Engineer: The target is a Fur family transcriptional regulator from Flavobacteriaceae: MEARNILKQHSLRATSHRCKVLDYMIQSNRALTHLDLEGNFKNKINRVSLYRMLYSFSEKNIVNEIIDSNRVTNYIFNKQLKKHVQHSYFKCKTCNKVIKLPALPIEYVKCFEHIHIEKLNVLAEGTCKTCCTKITDN

The starting design is an 89-residue minibinder: GDGELIEVTDDDEEMDLSEVSDEEIERYLAEPATGPPPSKIDLYITIDIDRDGKVTVRRRVKGRLTRRDLARLRLFAAAVAKKVVAALR

Predicted structure:
């Protein structure tokens, strides 16, 4: 239901496959790769259709693309549903949960007024508190 | 030289955050921008925090910029990383 409204608001036909994929991304609340999506939709949605959907979702700012330390593209549902120059996230290496980080302070932006930054993506990777607690729980 | 615009498709640099001092970053951030912006880039910063608390910062850039600005992105990436690490504590 929510996915259908988002797709229509962004001028995309709300096909069954698009709704299923977007609903999954919203509910997962984590960074998802092509392999994650291929695995979840195995035998339901073919690889070519998934690639086309992710391209469309990214072009419409429904999802954000973040490249991780292994140079793998991760897709994160964009809760704000609009284009931003800067995207900053933390990703847990253990559970893949994602936390959106605050925007950089204005003085950082001002130090680069002579360079037009079209896109600034920041990804921090580490172990979240929940996963750290599991290691120490006995 | 350093002021000549170059086209960069995938310039990738990595550093240990502990090798960049807070004083160096503060001086960098305090410097005013000079000249009009002739360049346009995409900038990707990856910050790896290991279990020992060691922070490795990786910077990737794509676009047009001077070699001087390319070299200075190291300090910018370190500044971003220190702010992000502080926000995660």
């Amino acid at each position: 239901m929510e996915a259908r409204n988002i797709l229509k608001q962004h001028s995309l036909r709300a096909t069954s496959h698009r709704c299923k994929v977007l609903d999954y991304m919203i509910q997962s609340n984590r960074a998802l790769t092509h392999l994650d999506l291929e695995g979840n939709f195995k035998n339901k949605i073919n690889r070519v259709s998934l690639y086309r959907m992710l391209y469309s979702f990214s072009e419409k700012n429904i999802v954000n693309e973040i490249i991780d330390s292994n140079r793998v593209t991760n897709y994160i549902f964009n809760k704000q549903l609009k284009k931003h120059v800067q995207h900053s996230y933390f990703k847990c290496k253990t559970c893949n949960k994602v936390i959106k980080l605050p925007a950089l302070p204005i003085e950082y932006v001002k130090c680069f007024e002579h360079i037009h930054i079209e896109k600034l993506n920041v990804l921090a990777e580490g172990t979240c508190k929940t996963c750290c607690t599991k290691i120490t729980d006995n | 030289g350093d002021g000549e615009l170059i086209e960069v498709t995938d310039d990738d640099e990595e550093m240990d955050l502990s090798e960049v001092s807070d004083e160096e970053i503060e001086r960098y951030l305090a410097e005013p921008a000079t000249g009009p912006p002739p360049s346009k880039i995409d900038l990707y910063i990856t910050i790896d925090i290991d279990r020992d608390g060691k922070v490795t910062v990786r910077r990737r850039v794509k676009g047009r910029l001077t070699r001087r600005d390319l070299a200075r992105l190291r300090l910018f990436a370190a500044a971003v990383a220190k702010k992000v690490v502080a926000a995660l504590r």

How does it sit?

Analyst: Every structure and binding effect here is inferred by computation, not observed. Binder strand 3 pairs backbone to backbone with target residues His116 to Glu125. Binder helix 2 covers a greasy patch including target Leu104, Tyr108 and Phe112, while binder Asp10 and Asp12 form salt bridges with target Arg71. Substitutions always refer to the binder, and residues numbered 90 or above are the target's.

Engineer: What does p.Ala33Tyr/p.Lys40Tyr/p.Ile41Trp/p.Phe76Ile do?

Analyst: Ala33 touches His114, Lys40 pairs with Glu118, Ile41 meets Ile115 and Ile117, and Phe76 rests on Tyr108, Cys111, Phe112 and Leu120. Predicted binding is reduced. Tyr40 forfeits the salt bridge, Trp41 loses the backbone bond to His116, and Ile76 reaches only Phe112. Any of these could matter.

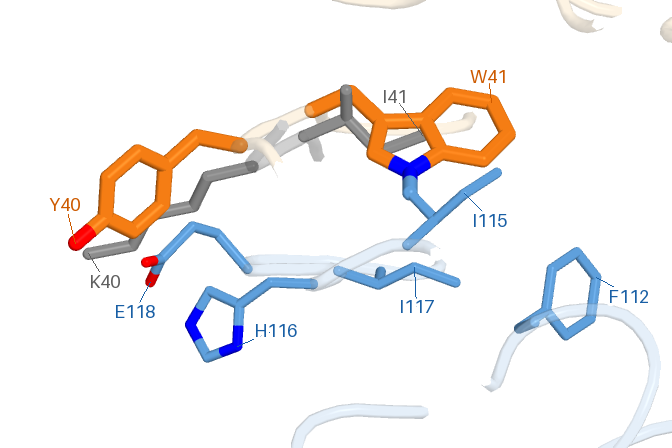
Binder p.Ile41Trp/p.Lys40Tyr beside target Ile115, His116, Ile117 and Glu118, with old side chains gray, new ones orange and target residues blue. Here and below, any dashes link polar atoms that lie close in one sampled model; the discussion ignores those that don't recur across predictions.

Engineer: And p.Thr9Pro/p.Pro38Gly/p.Tyr44Asp/p.Ala79Arg?

Analyst: Thr9 and Pro38 have no lasting contacts, Tyr44 lies against Lys119 and Asn121, and Ala79 against Tyr108. Predicted binding improves, making this mutant the current lead. Asp44 hydrogen-bonds to Asn121 and Arg79 stays on Tyr108. The polar contact may help, but no substitution is isolated.

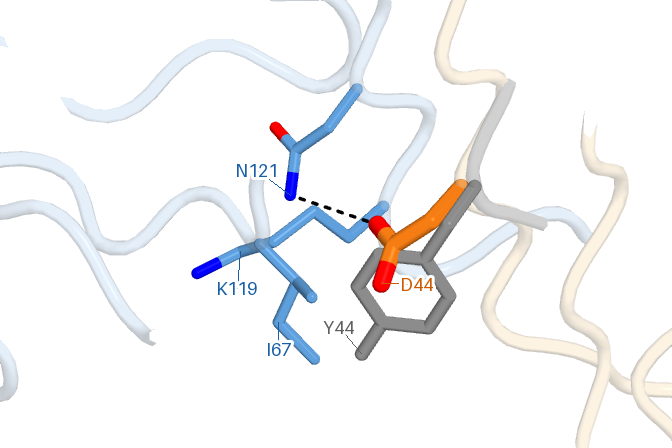
Binder p.Tyr44Asp near target Ile67, Lys119 and Asn121.

Engineer: How about p.Ser39Asn/p.Asp44Ser/p.Ile45Trp/p.Thr46Ser?

Analyst: Ser39 touches Ile115, Asp44 bonds to Asn121, Ile45 pairs with Asn121 and Leu123, and Thr46 meets target Ile67, Asp68 and Ser69. Predicted binding is greatly reduced. Asn39 leaves Ile115 and Ser44 only grazes Asn121, though Ser46 finds new hydrogen bonds. Trp45 keeps the pairing but may be too bulky beside Leu120.

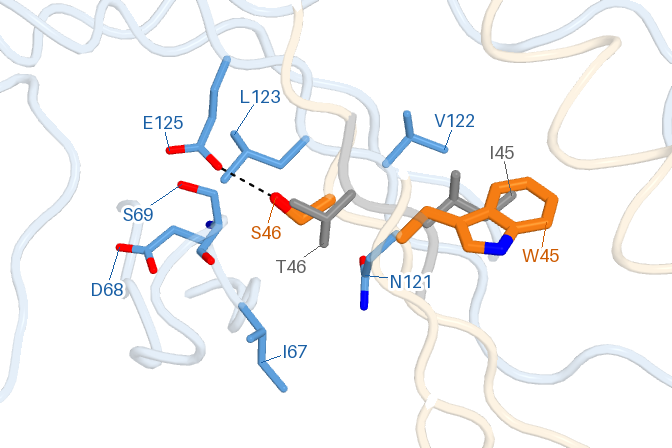
Binder p.Thr46Ser/p.Ile45Trp near target Ser69, Asn121, Leu123 and Glu125.

Engineer: What of p.Lys40Arg/p.Leu43Val/p.Thr46Ala/p.Arg58Phe?

Analyst: Lys40 pairs with Glu118, Leu43 touches Leu120, Thr46 bonds to target Ile67's backbone, and Arg58 sits near target Arg71. With predicted binding improved, this becomes the current lead. Arg40 adds a hydrogen bond to His116, while Val43 and Ala46 retain their packing. Phe58 lies on target Ile67 and Arg71, plausibly replacing charge repulsion with nonpolar contact.

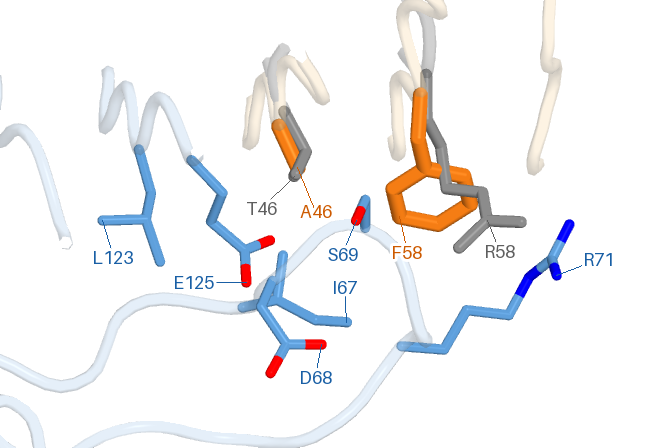
Binder p.Thr46Ala/p.Arg58Phe beside target Ile67, Asp68, Ser69 and Arg71.

Engineer: Then p.Ser18Asp/p.Val43Leu/p.Asp44Tyr/p.Arg79Ala?

Analyst: Ser18 has no steady partner, Val43 touches Leu120, Asp44 now rests on target Ile67, and Arg79 on Tyr108. Predicted binding is essentially unchanged, so the current lead stays. Leu43 and Ala79 keep those partners, and Tyr44 hydrogen-bonds to target Glu65. These reversions suggest the three positions allow some choice.

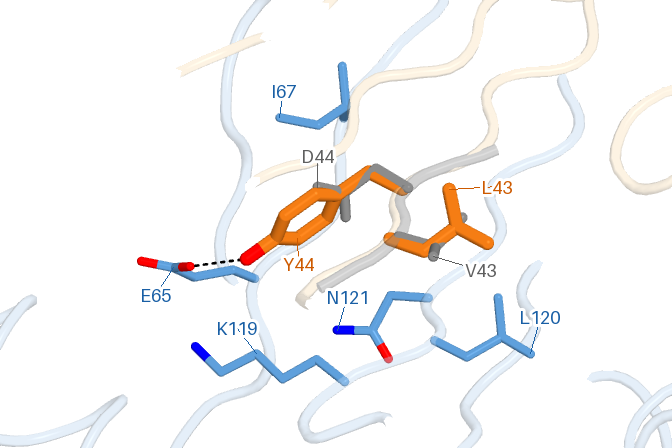
Binder p.Val43Leu/p.Asp44Tyr near target Glu65, Ile67, Leu120 and Asn121.

Engineer: What happens with p.Gly35Arg/p.Ile47Pro/p.Asp48Gly/p.Phe76Tyr?

Analyst: Gly35 brushes His114, Ile47 pairs with Leu123 and Glu125, Asp48 forms a salt bridge with Lys93, and Phe76 nestles against Phe112 and Leu120. Predicted binding falls sharply. Pro47, lacking an amide hydrogen, loses the Leu123 bond, and Gly48 drops the salt bridge. Tyr76 bonds to Tyr108's backbone but leaves Leu120. Interrupted strand pairing is one likely cause.

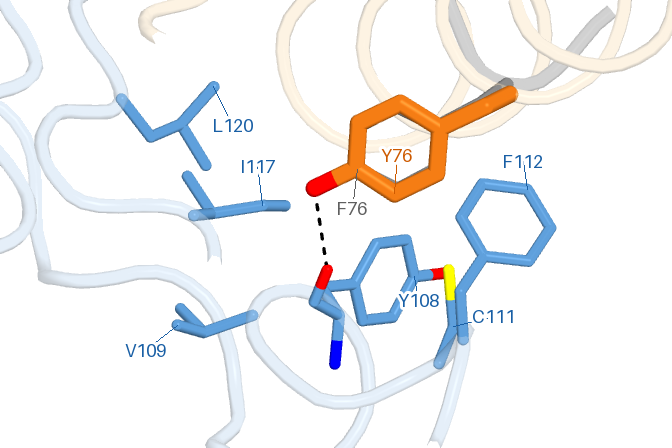
Binder p.Phe76Tyr among target Tyr108, Phe112, Ile117 and Leu120.

Engineer: And p.Asp12Tyr/p.Val43Leu/p.Asp44Tyr/p.Phe58Arg?

Analyst: Asp12 and Phe58 both contact target Arg71, Val43 touches Leu120, and Asp44 target Ile67. The result is a large reduction in predicted binding. Tyr12 gives up the salt bridge while Arg58 restores a positive charge nearby. Since Leu43 and Tyr44 appear in the earlier neutral mutant, the charge changes are the likelier cause.

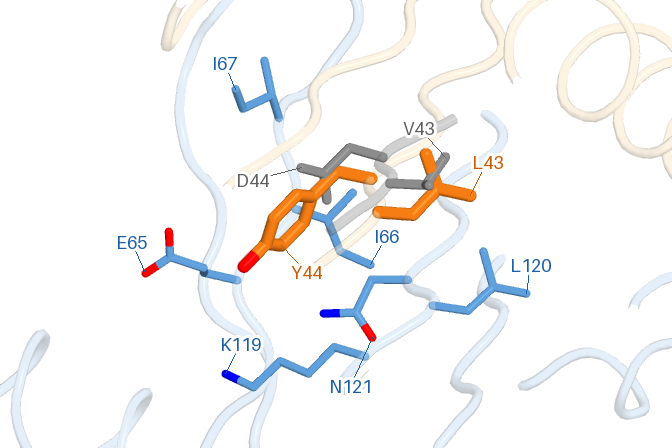
Binder p.Val43Leu/p.Asp44Tyr beside target Glu65, Leu120 and Asn121.

Engineer: What about p.Ile45Met/p.Phe58Ile?

Analyst: Ile45 pairs with Asn121 and Leu123, and Phe58 covers target Ile67 and Arg71. Predicted binding barely moves, and neither is kept. Met45 preserves the pairing and touches Val122, while Ile58 meets target Ser69 and Arg71. Other moderately sized hydrophobic residues apparently serve here.

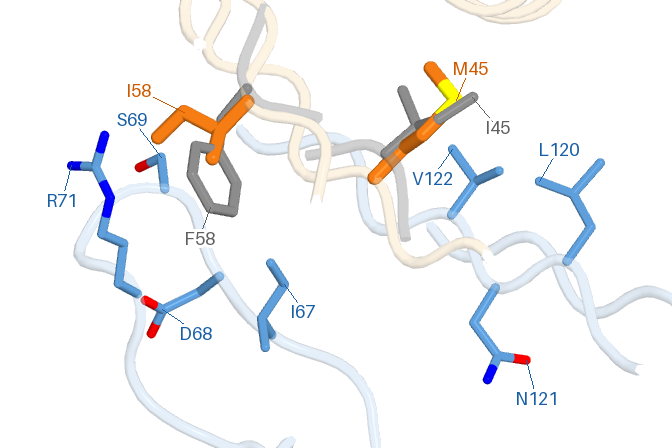
Binder p.Ile45Met/p.Phe58Ile near target Ser69, Arg71 and Val122.

Engineer: And p.Ile49Val/p.Leu88Lys?

Analyst: Ile49's backbone bonds to Lys93 and Glu125, and Leu88 leans on Phe90. Predicted binding is reduced. Both replacements keep those contacts, so the cause is unclear, though lysine's charge may suit Phe90 poorly.

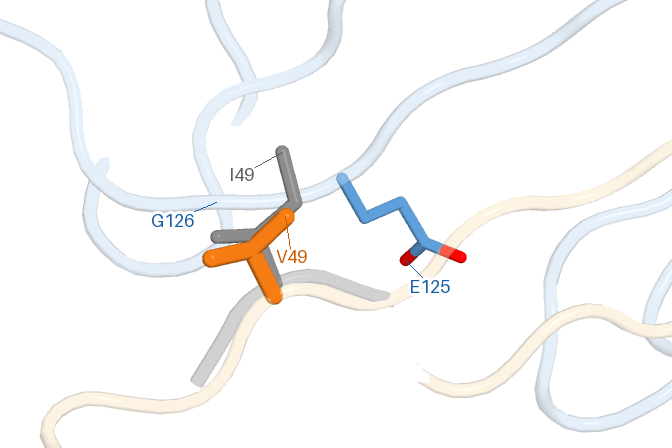
Binder p.Ile49Val beside target Glu125 and Gly126.

Engineer: How does p.Ile45Gln/p.Arg72Glu fare?

Analyst: Ile45 sits within the paired strand, and Arg72 touches Phe112. This mutant has reduced predicted binding. The pairing and Phe112 contact survive, but polar Gln45 may be unwelcome near Leu120 and Val122. The charge reversal could also contribute.

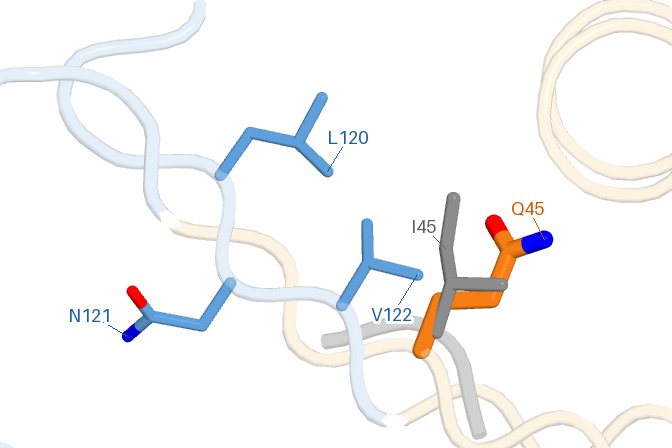
Binder p.Ile45Gln beside target Leu120, Asn121 and Val122.

Engineer: What about p.Ala46Asp/p.Arg51Asp/p.Arg60Tyr/p.Leu73Met?

Analyst: Ala46 touches target Asp68 and Ser69, Arg51 meets Ile135, Arg60 lies by target Ile67 and Arg71, and Leu73 on Phe112. Predicted binding drops steeply. Asp51 trades Ile135 for Thr127, Tyr60 bonds to target Asp68's backbone, and Met73 stays on Phe112. Asp46 lands near Glu125, where repulsion may outweigh the new hydrogen bonds.

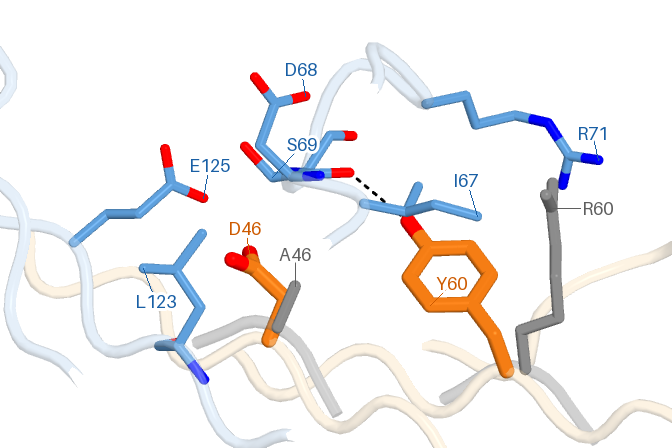
Binder p.Ala46Asp/p.Arg60Tyr near target Asp68, Ser69, Arg71 and Glu125.

Engineer: And p.Asp12Ile/p.Arg72Leu/p.Leu73Phe/p.Lys83Asp?

Analyst: Asp12 pairs with target Arg71, Arg72 and Leu73 touch Phe112, and Lys83 spans Pro105 and Tyr108. Predicted binding is about the same, leaving the current lead in place. Leu72 loses contact, Phe73 retains Phe112, and Asp83 hydrogen-bonds to Tyr108. Ile12 has no salt bridge, so that bridge seems dispensable here.

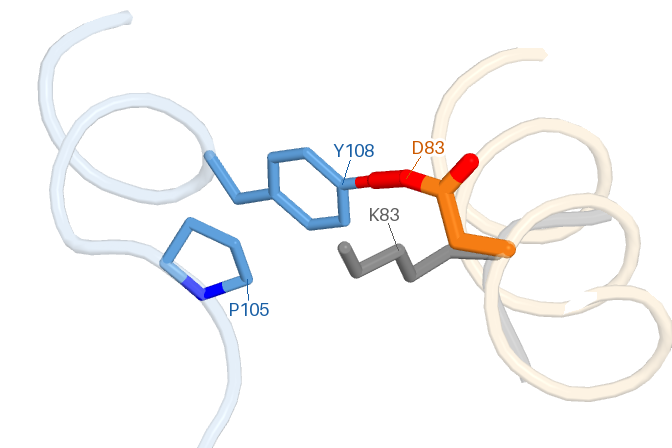
Binder p.Lys83Asp beside target Pro105 and Tyr108.

Engineer: What does p.Ala33Ser/p.Asp69Gly do?

Analyst: Ala33 skims Cys111 and His114, and binder Asp69 hydrogen-bonds to His114. There is no real change in predicted binding, and neither is adopted. Gly69 loses that bond while Ser33 gains one to Glu113's backbone. They may offset each other, or both may matter little.

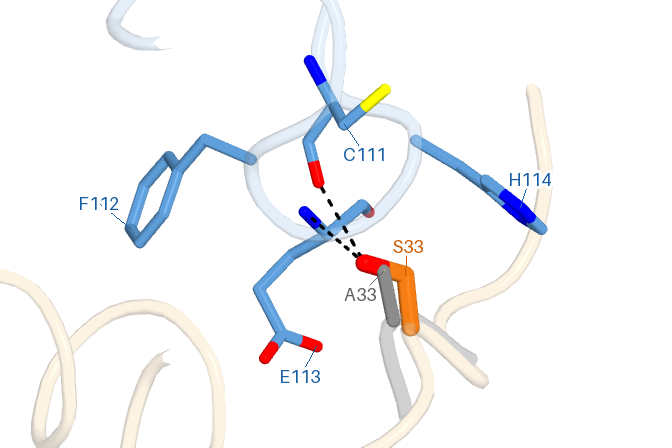
Binder p.Ala33Ser near target Cys111, Glu113 and His114.

Engineer: And p.Ala33Thr/p.Lys83His?

Analyst: Ala33 has only those glancing contacts, and Lys83 rests on Pro105 and Tyr108. Predicted binding is improved, and this becomes the current lead. Thr33 reaches Phe112, His83 keeps both partners, and binder Leu88 gains Leu101. Fuller coverage of the greasy patch may explain it, though neither substitution is isolated.

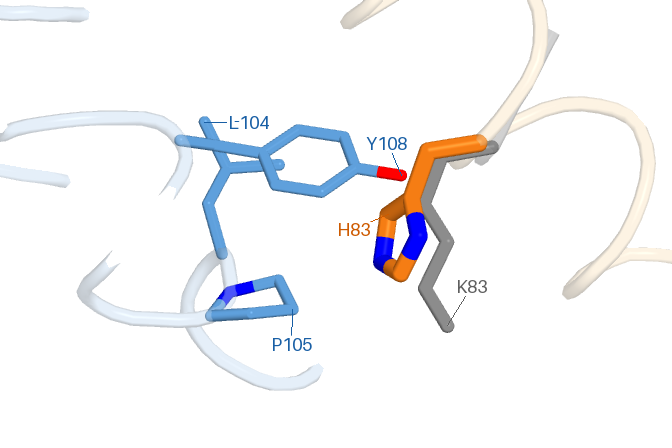
Binder p.Lys83His beside target Leu104, Pro105 and Tyr108.

Engineer: How about p.Asp42Thr/p.Ile45Thr/p.Phe76Leu/p.Leu88Pro?

Analyst: Asp42 touches Lys119, Ile45 touches Leu120, Phe76 spans Tyr108, Cys111, Phe112 and Leu120, and Leu88 meets Phe90 and Leu101. Predicted binding declines. Thr42 keeps its partner, but Thr45 and Leu76 both leave Leu120, and Pro88 disengages. Thinner hydrophobic packing is the probable cost.

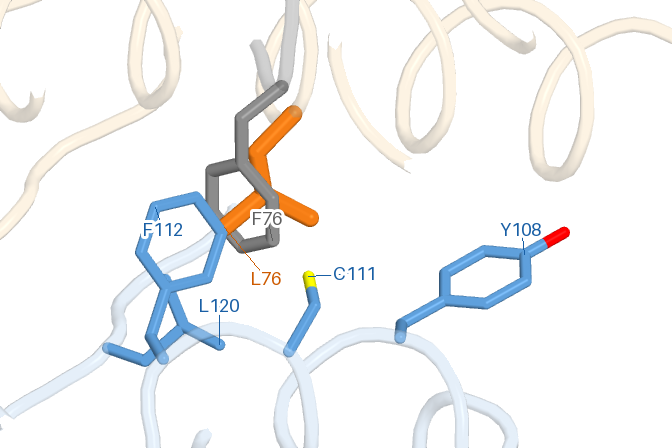
Binder p.Phe76Leu near target Tyr108, Cys111, Phe112 and Leu120.

Engineer: And p.Ser39Leu/p.Arg79Phe?

Analyst: Ser39 touches Ile115 and pairs with His116, and Arg79 lies along Tyr108. Predicted binding is reduced. Phe79 stays on Tyr108, but Leu39 leaves Ile115, and binder Asp69 loses His114. Like asparagine earlier, leucine may fit this loop less well than serine.

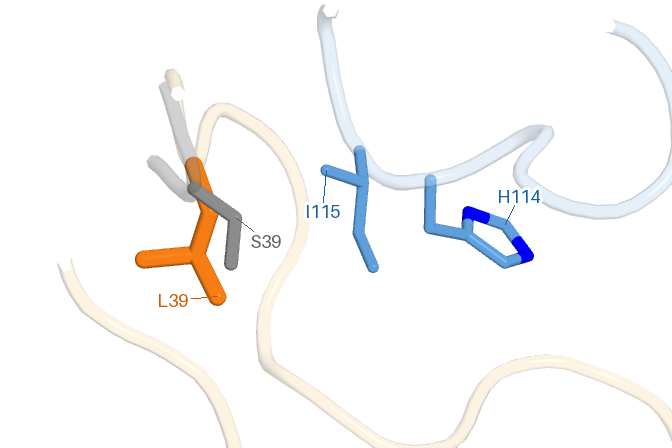
Binder p.Ser39Leu beside target His114 and Ile115.

Engineer: What of p.Ala46Asn/p.Arg51Gln?

Analyst: Ala46 sits against target Asp68 and Ser69, and Arg51 against Ile135. Here predicted binding weakens. Asn46 bonds to target Ile67's backbone, but Gln51 loses Ile135, and binder Ser39 unpairs from His116. Those losses may outweigh the added bond.

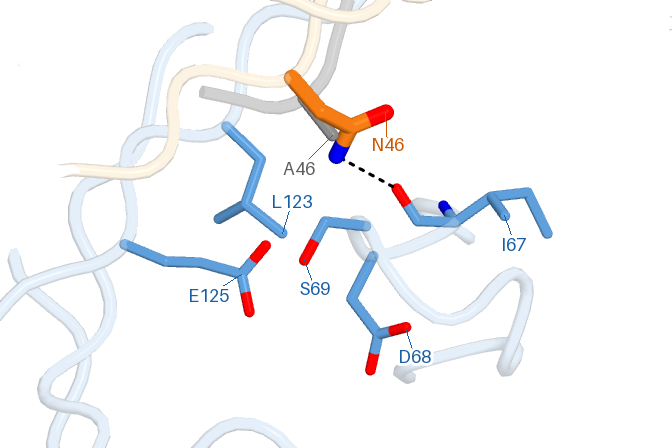
Binder p.Ala46Asn near target Ile67, Asp68 and Ser69.

Engineer: And p.Arg40Gln/p.Ile47Trp/p.Phe76Met/p.Leu88Asn?

Analyst: Arg40 pairs with Glu118, Ile47 touches Ala124, Phe76 fills the patch around Phe112, and Leu88 meets Phe90 and Leu101. Predicted binding is strongly reduced. Trp47 adds Val122, but Gln40 loses the salt bridge, Met76 retains only Phe112, and Asn88 loses contact. Several losses probably combine.

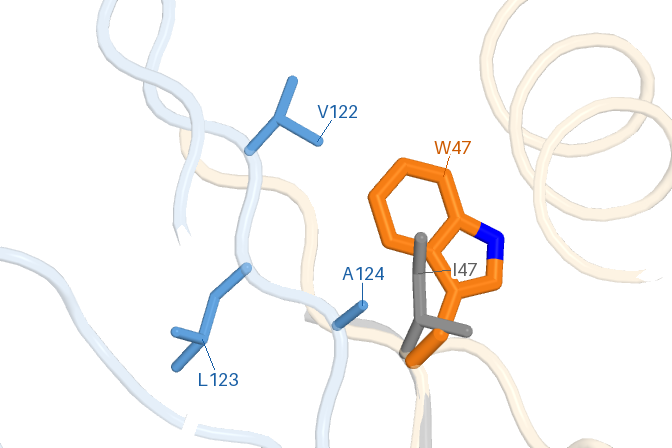
Binder p.Ile47Trp beside target Val122, Leu123 and Ala124.

Engineer: Which design is best overall?

Analyst: The one carrying p.Thr9Pro/p.Ala33Thr/p.Pro38Gly/p.Lys40Arg/p.Leu43Val/p.Tyr44Asp/p.Thr46Ala/p.Arg58Phe/p.Ala79Arg/p.Lys83His. Its predicted binding is greatly improved over the start, and its interface is modelled with confidence.

Its sequence is: GDGELIEVPDDDEEMDLSEVSDEEIERYLAEPTTGPPGSRIDVDIAIDIDRDGKVTVFRRVKGRLTRRDLARLRLFAARVAKHVVAALR

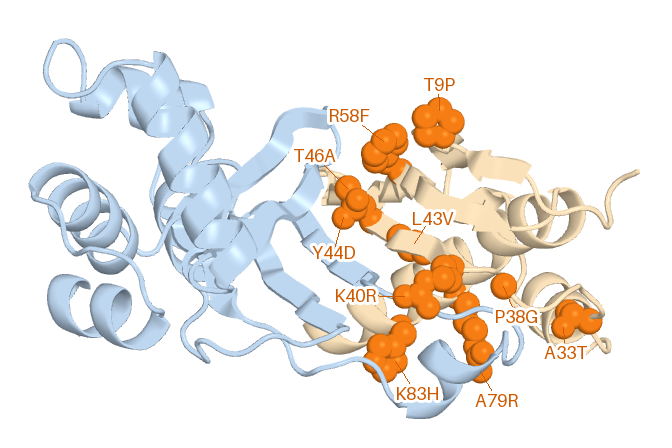
The final complex, with the target pale blue, the binder pale orange and side chains differing from the start as orange spheres.

Engineer: What does this target want from a binder?

Analyst: The predictions favor unbroken pairing of binder residues 39 to 49 with target His116 to Glu125. Along that stretch, they favor serine at 39, a positive residue at 40 for Glu118, moderately sized hydrophobics at 41, 43, 45 and 47, alanine at 46, and aspartate at 48 for Lys93. Binder position 58 does well with a hydrophobic residue beside target Arg71.

On the greasy patch, they favor binder Phe76, Val80 and Leu88, with Thr33 and His83 at the rim. Every mutant replacing Phe76 or Leu88 has reduced predicted binding, though each carries other substitutions too. With that same caveat, the predictions argue against proline within the strand, tryptophan at 41, 45 or 47, polar residues at 45, an acid at 46 near Glu125, and arginine at 58.